# Substitutions in a minibinder against a DUF317 protein

The target was a DUF317 domain-containing protein from Streptomycetaceae.

Target sequence: MLDNPSHHTRDALADAASTGPHPRTPPLAASTDDGRAWLTDPGAPHHVLATLRDAGWGVAEDRSANVYTSSPDACAFVRFTPEHPGGARGPLWEVAVDDHRGDDWTQTFDDSTPSELVHAFVTALLTTRRRTESV

Starting binder sequence: MSRFYQLEVEILTDDDVDEVLAQLPDDPDQPATLLVKIDDGDDDDGTRFLVRTLPIGEVRAELEEIRAAYRASGDDRASIRISVFYEER

Structure prediction before any mutation:
């Protein structure tokens, strides 16, 4: 139990040499956030929800903090459900588009998807322009 | 912060809608949020929904239109849940 690794000790010398292999301590990983491991932290929904509210979408929050949003023309929907009804399991985010004429699609994001990525998806949904026909 | 009230009606009948209408505030200009959830059965693994923020007077009109549209569709498999959120005064 000697606290010699204290490295406090003229460490540069005695231990310097290849002190034998040990699990590599992350050289800079602990001091930087440019790795991809953080991409499993969902973070907070605020930016996504604020963007939708600022775009004029209807927004309703229930008592379990679930949030339901829909576009003014009722063709696009975004749901944030941290507490699925009845304790069921399900995606944290759901984005859906329905043309009310038989075509629809849905995209979900689970509870490990960063809200920044959901935000990018929703921003693209809001800004994708109608295709123009060329003659 | 003000409390808000949530009324939710599952399975739309005249009595259920009338119950919601009777509980809404009288002031037609009071803001509210209407959430309609529609589960249209076997083509949908999730619930479709509509959210609108509008005055209580317009919520009453929307509730009547939603009831009429649901009945006109004839789709027994769908269930409709209607929630109205407003601040308690």
């Amino acid at each position: 139990m000697l606290d010699n690794p204290s490295h406090h000790t003229r460490d540069a010398l005695a231990d310097a040499a290849s002190t034998g292999p040990h699990p590599r301590t992350p050289p800079l990983a602990a001091s930087t956030d440019d790795g991809r491991a953080w991409l499993t932290d969902p973070g907070a929904p605020h930016h996504v929800l604020a963007t939708l509210r600022d775009a004029g979408w209807g927004v309703a929050e229930d008592r379990s903090a679930n949030v339901y949003t829909s576009s003014p023309d009722a063709c696009a929907f975004v749901r944030f459900t941290p507490e699925h009804p009845g304790g069921a399991r399900g995606p944290l985010w759901e984005v859906a588009v329905d043309d009310h004429r038989g075509d629809d699609w849905t995209q979900t994001f689970d509870d490990s998807t960063p809200s920044e990525l959901v935000h990018a998806f929703v921003t693209a949904l809001l800004t994708t322009r109608r295709r123009t026909e060329s003659v | 912060m003000s409390r808000f009230y949530q009324l939710e009606v599952e399975i739309l009948t005249d009595d259920d809608v009338d119950e919601v209408l009777a509980q809404l505030p009288d002031d037609p200009d009071q803001p509210a949020t209407l959430l309609v959830k529609i589960d249209d059965g076997d083509d949908d693994d999730g619930t479709r929904f509509l959210v609108r923020t509008l005055p209580i007077g317009e919520v009453r009109a929307e509730l009547e239109e939603i009831r009429a549209a649901y009945r006109a569709s004839g789709d027994d498999r769908a269930s409709i849940r209607i929630s109205v959120f407003y601040e308690e005064r």

All structures and changes in binding described here were computed, not measured.

## The binder's third strand and the loop before it

The first variant carried Phe49→Trp in the binder's third strand, and it was predicted to bind far more tightly than the starting design. Phe49 had rested against the target's Tyr68, Thr69, Phe77 and Arg79. Tryptophan kept the packing with Tyr68, Phe77 and Arg79, reached Val78 and Glu94, and formed a hydrogen bond to the backbone of Thr69. Its larger ring and NH donor probably suited this partly aromatic, partly polar patch, although the binder's Lys37 lost a hydrogen bond to the target's Tyr68. This variant became the reference, the design against which subsequent changes were compared.

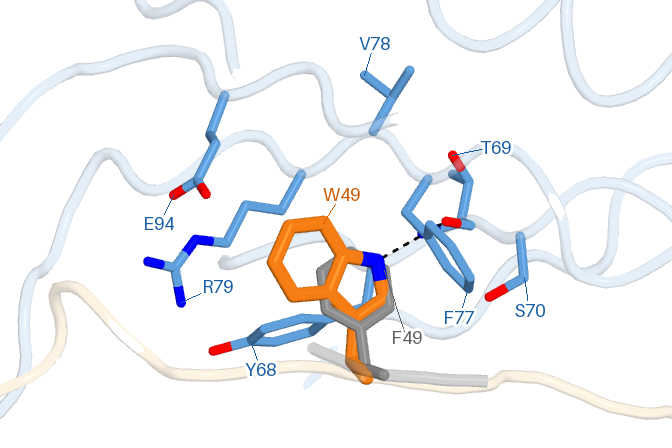
Phe49→Trp beside target Tyr68, Thr69, Phe77 and Arg79, with the old side chain in gray, the new one in orange and target residues in blue. Only one of the repeated predictions is pictured each time, with dashes for its possible hydrogen bonds; only those that persist from model to model count as bonds in the text.

Asp45→Glu, in the preceding binder loop, left predicted binding essentially unchanged. Neither side chain held a persistent contact with the target, so lengthening the acid had no evident interaction to improve or disturb. Asp45 was retained.

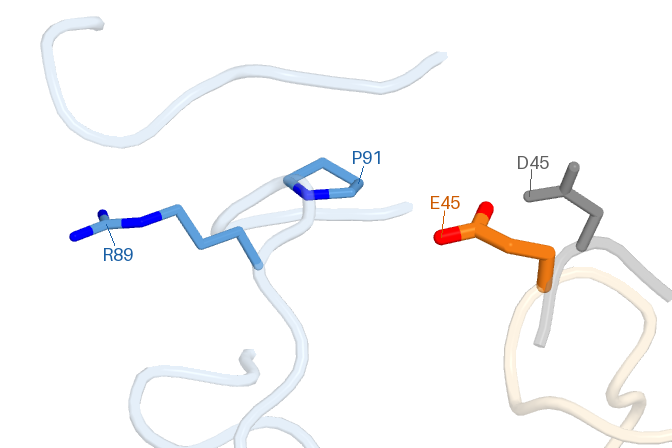
Asp45→Glu, shown with target Arg89 and Pro91.

With Arg48→Phe in the third strand, the predicted effect was neutral. Arginine had packed against the target's Asp98 and formed salt bridges with Asp98 and Asp104, whereas phenylalanine lay against the target's Phe77. Aromatic packing may have offset the lost charge pairs, or those pairs may have contributed little. The reference kept Arg48.

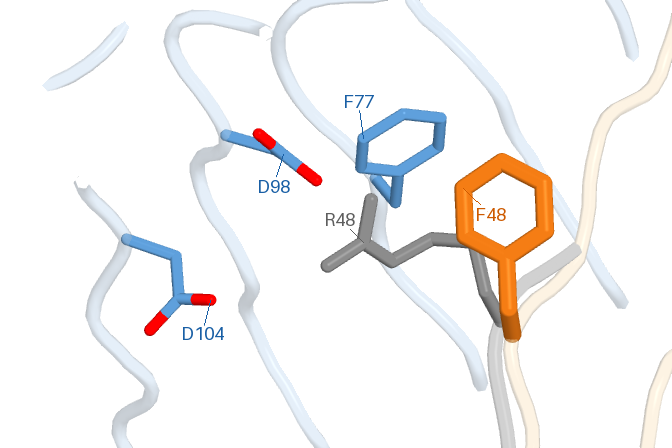
Arg48→Phe, shown with target Phe77, Asp98 and Asp104.

Leu50→Phe, on the same strand, also made little difference to predicted binding. Leucine had touched the target's Ala74, and phenylalanine preserved that contact while extending to Phe77. The site apparently accommodated a larger hydrophobic group without rewarding it, and Leu50 stayed.

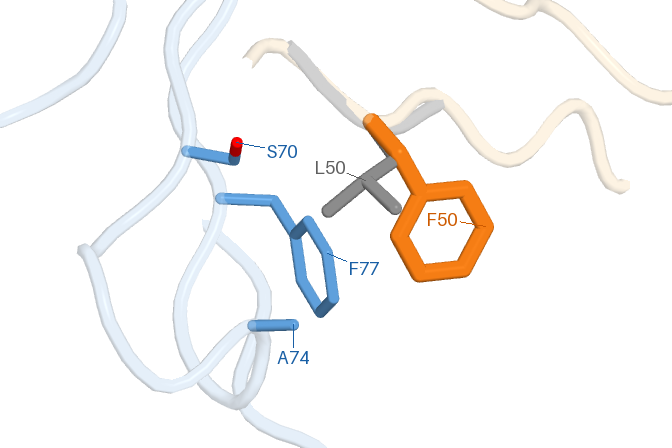
Leu50→Phe near target Ser70, Ala74 and Phe77.

## The sheet facing the target's Ala60

A variant combining Thr33→Ser and Leu35→Gly in the binder's second strand with Asp44→Glu in the loop was predicted to bind far more weakly. In the reference, Leu35 had packed against the target's Ala60 and Tyr68, while Thr33 only grazed Val59 and Ala60, and Asp44 only grazed Arg79. The variant could not be placed reliably on the target. Losing the leucine side chain was a plausible cause, especially as glycine also tends to destabilize strands, but the three effects could not be separated. None of the substitutions was kept.

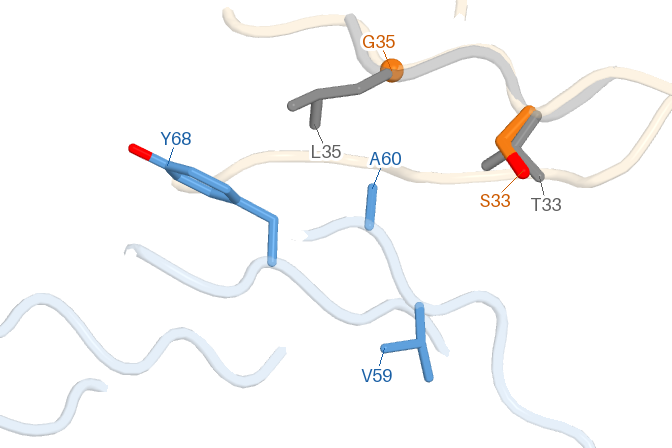
Thr33→Ser and Leu35→Gly near target Val59, Ala60 and Tyr68, with the variant overlaid on the reference pose.

For Leu35→Ile alone, the predicted effect was strongly negative. Leucine's fit against the target's Ala60 and Tyr68 gave way to an uncertain binding arrangement. Isoleucine has the same size and similar hydrophobicity, but it branches at the beta carbon, closer to the backbone. This suggested that shape mattered here, and leucine was retained.

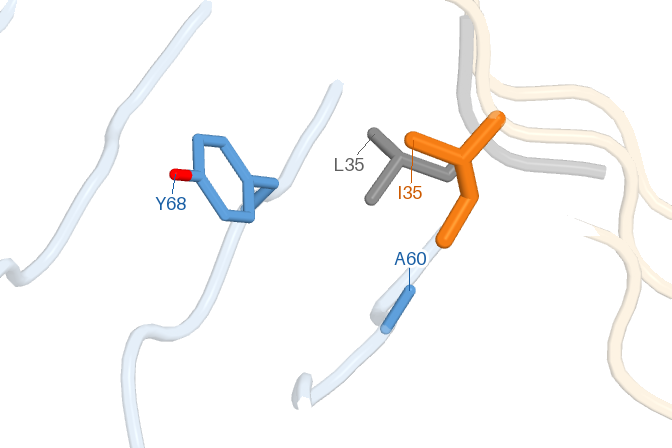
Leu35→Ile beside target Ala60 and Tyr68, superimposed on the reference pose.

The variant with Gln6→Glu, in the binder's first strand, was predicted to bind about as well as the reference. Glutamine had only brushed the target's Asp62 and Arg63, while glutamate packed against Arg63 and formed a salt bridge with it. An exposed charge pair often gains little over the same groups interacting with water, which may explain the result. Gln6 remained.

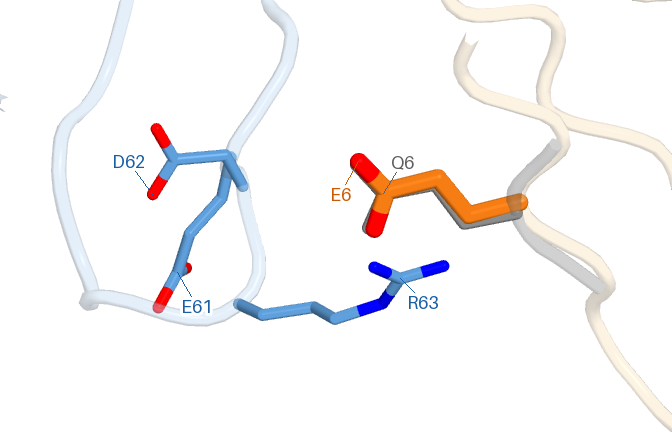
Gln6→Glu alongside target Glu61, Asp62 and Arg63.

Val51→Ser, in the third strand, had a large negative predicted effect. Valine had nestled against the target's Gly58, Val59, Ala60, Tyr68 and Thr69, with a backbone hydrogen bond to Ser70. With serine, no dependable binding geometry emerged. Serine can in principle make the same backbone bond, so the likelier losses were valine's nonpolar packing and its preference for a strand conformation. Val51 was kept.

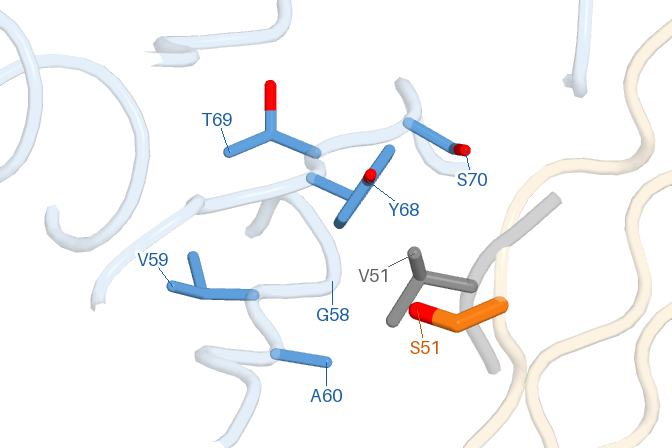
Val51→Ser among target Gly58 to Ala60 and Tyr68 to Ser70, with the variant placed on the reference pose.

With Leu35→Val in the second strand, the binder was predicted to bind much more weakly. Its position on the target was too uncertain to show what replaced leucine's contacts with Ala60 and Tyr68. Valine shares isoleucine's beta branch and is smaller, so both results fitted a need for leucine's particular reach and shape. The reference stood.

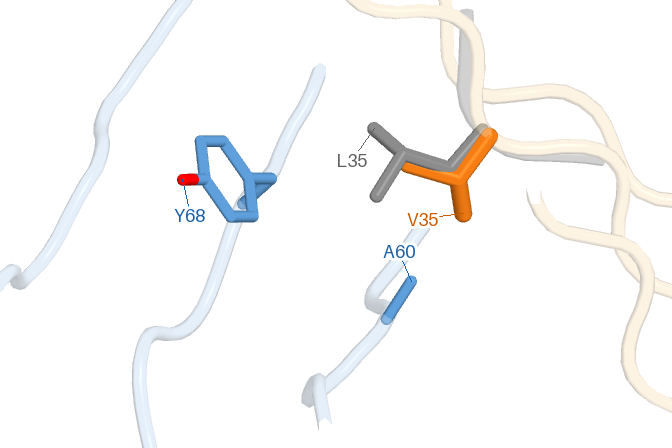
Leu35→Val next to target Ala60 and Tyr68, overlaid on the reference pose.

## The middle of the third strand

The predicted effect of Leu50→Asp was sharply negative. Leucine had lain against the target's Ala74, but the aspartate variant had no well-defined placement. Since phenylalanine had been tolerated, this position seemed to need hydrophobic character more than an exact shape. Aspartate is costly to pull out of water and is also a poor strand former. Leu50 was retained.

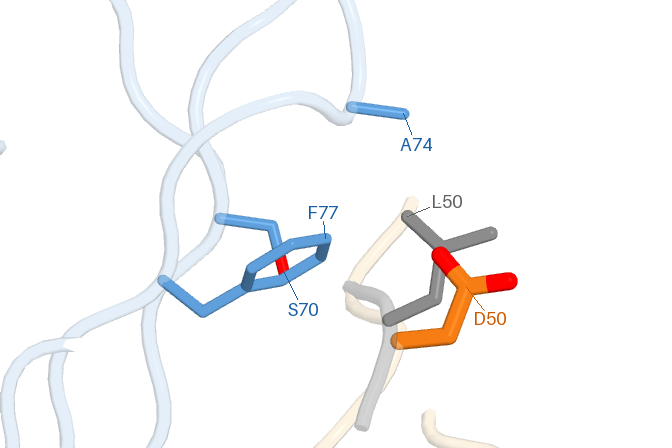
Leu50→Asp near target Ser70, Ala74 and Phe77, shown on the reference pose.

The Trp49→Asp variant was predicted to bind far more weakly. Tryptophan had spanned the target's Tyr68, Phe77, Val78, Arg79 and Glu94 and hydrogen-bonded to the Thr69 backbone, and without it the complex could not be modelled with confidence. A short acid could neither cover that surface nor replace the ring's NH donor, and the nearby Arg79 apparently offered no adequate compensation. Trp49 stayed.

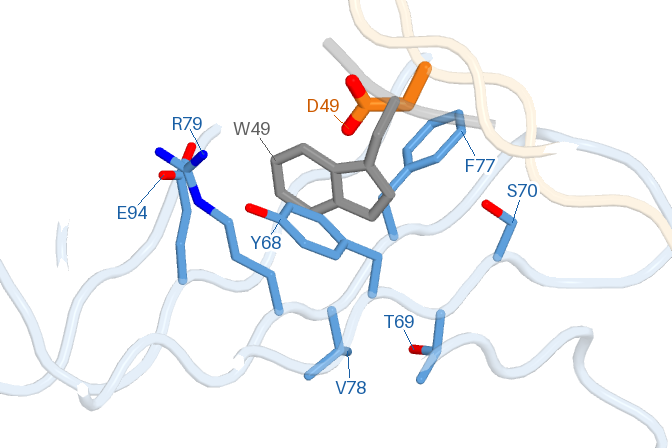
Trp49→Asp near target Tyr68, Phe77, Arg79 and Glu94, superimposed on the reference pose.

## The rim of the interface and the second strand

Met1→Ser at the binder's N terminus, Tyr5→Ala in its first strand and Asp44→Lys in the loop together had a positive predicted effect. Positions 1 and 5 made no lasting target contact before or after, and Lys44 lacked even the faint contact that Asp44 had made with the target's Arg79. Elsewhere, the binder's Gln6 settled against the target's Arg63, while Arg48 lost its salt bridge to the target's Asp98. These shifts did not clearly explain the gain, and no single substitution could be credited. All three were carried into the new reference.

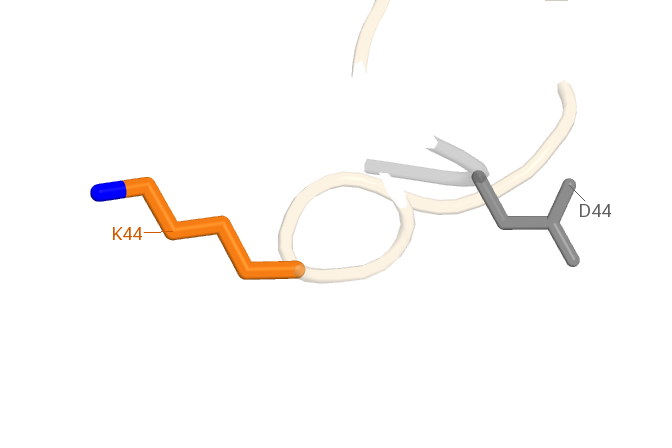
Asp44→Lys, with the previous binder overlaid on the new pose and no target residue near enough to draw.

With Lys37→Ala in the second strand, the binder was predicted to bind more weakly. In the current reference, lysine had both packed against and hydrogen-bonded to the target's Tyr68, whereas alanine made no sustained contact. The binder's Leu35 also lost touch with the target's Ala60, and Val51 with Thr69, although Arg48 regained its salt bridge to Asp98. The long lysine side chain thus seemed to help seat its hydrophobic neighbors, and it was kept.

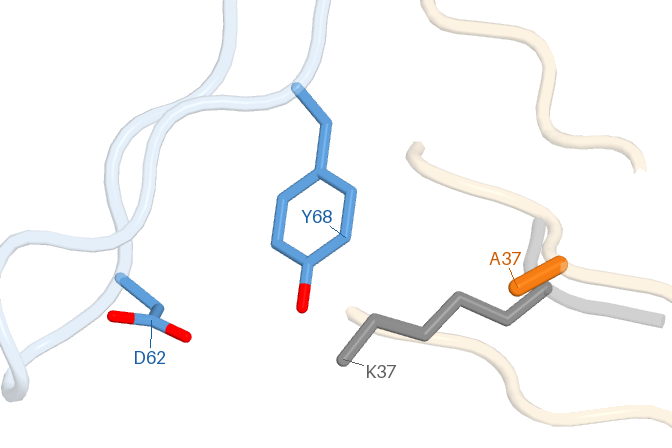
Lys37→Ala beside target Asp62 and Tyr68.

A variant with Thr47→Tyr and Arg48→Leu in the third strand and Phe85→His in the fourth was predicted to bind much more weakly. In the reference, Thr47 had just skimmed the target's Arg79, Arg48 had packed against Phe77 and paired with Glu94, and Phe85 had covered Ala60, Glu61 and Asp62. The variant's placement was unreliable. Crowding by tyrosine or poorer packing by the more polar histidine could have contributed. Arg48's charge had been dispensable with phenylalanine, but that did not establish that leucine was harmless. The cause remained unresolved, and the reference was unchanged.

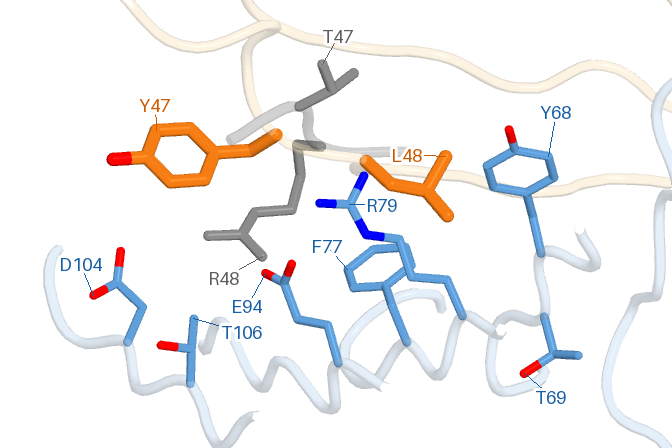
Arg48→Leu and Thr47→Tyr, shown with target residues including Phe77, Arg79, Glu94 and Asp104.

Leu35→Ile was tested again, now in the reference containing Ser1, Ala5 and Lys44, and its predicted effect was strongly negative. Leucine had still packed against the target's Ala60 and Tyr68, and isoleucine again left the complex poorly defined. The same result in two backgrounds strengthened the inference that side-chain shape mattered. Leu35 remained.

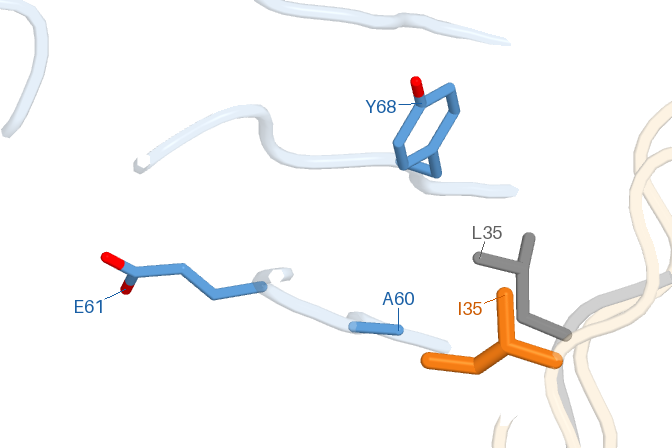
Leu35→Ile near target Ala60, Glu61 and Tyr68, overlaid on the reference pose.

The variant with Gly46→Pro, in the loop leading into the third strand, was predicted to bind more tightly. Glycine had made only a glancing contact with the target's Arg79, whereas proline packed against Tyr68. The binder's Lys37 also gained a salt bridge to the target's Asp62, and Asp45 a hydrogen bond to His84. Proline restricts the backbone, so it may have held the loop in a useful conformation as well as adding nonpolar surface. The substitution was kept.

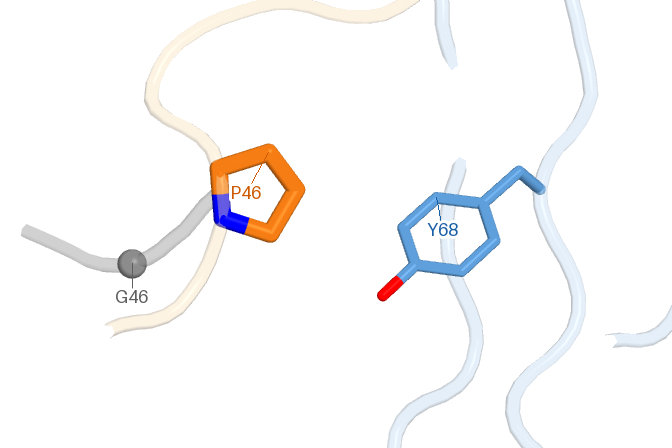
Gly46→Pro beside target Tyr68, with the previous binder overlaid on the new pose.

## The interface as a whole

The best design combined Met1→Ser, Tyr5→Ala, Asp44→Lys, Gly46→Pro and Phe49→Trp. It had a confidently modelled interface and was predicted to bind far more tightly than the starting design.

Final binder sequence: SSRFAQLEVEILTDDDVDEVLAQLPDDPDQPATLLVKIDDGDDKDPTRWLVRTLPIGEVRAELEEIRAAYRASGDDRASIRISVFYEER

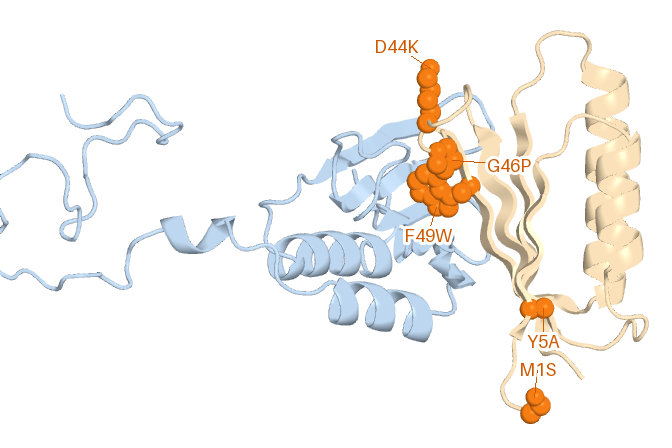
The whole final complex, with the target in pale blue, the binder in pale orange and side chains that differ from the start as orange spheres.

The predictions favored close packing on the target's strands around Ala60, Tyr68 and Phe77. The binder's Leu35, Lys37, Pro46, Trp49 and Val51 all converged on Tyr68. Position 49 did best with tryptophan, a broad aromatic side chain that could also hydrogen-bond to the target's Thr69 backbone. Position 35 favored leucine specifically, position 51 favored nonpolar valine over serine, and position 50 accepted either leucine or phenylalanine against the target's Ala74. The binder's Phe85 also rested on the target's Ala60, though it was never varied alone.

Around that core, the predictions favored a long lysine at position 37, reaching the target's Tyr68 and Asp62, and proline at position 46. In the final model, the binder's Asp45 paired with the target's Arg79 and hydrogen-bonded to His84, contacts absent when that position had been tested. Adding a salt bridge at binder position 6, or trading those at position 48 for aromatic packing, made little predicted difference. The changes to avoid were beta-branched residues at position 35, aspartate at 49 or 50, a small polar residue at 51, and trimming Lys37 to alanine.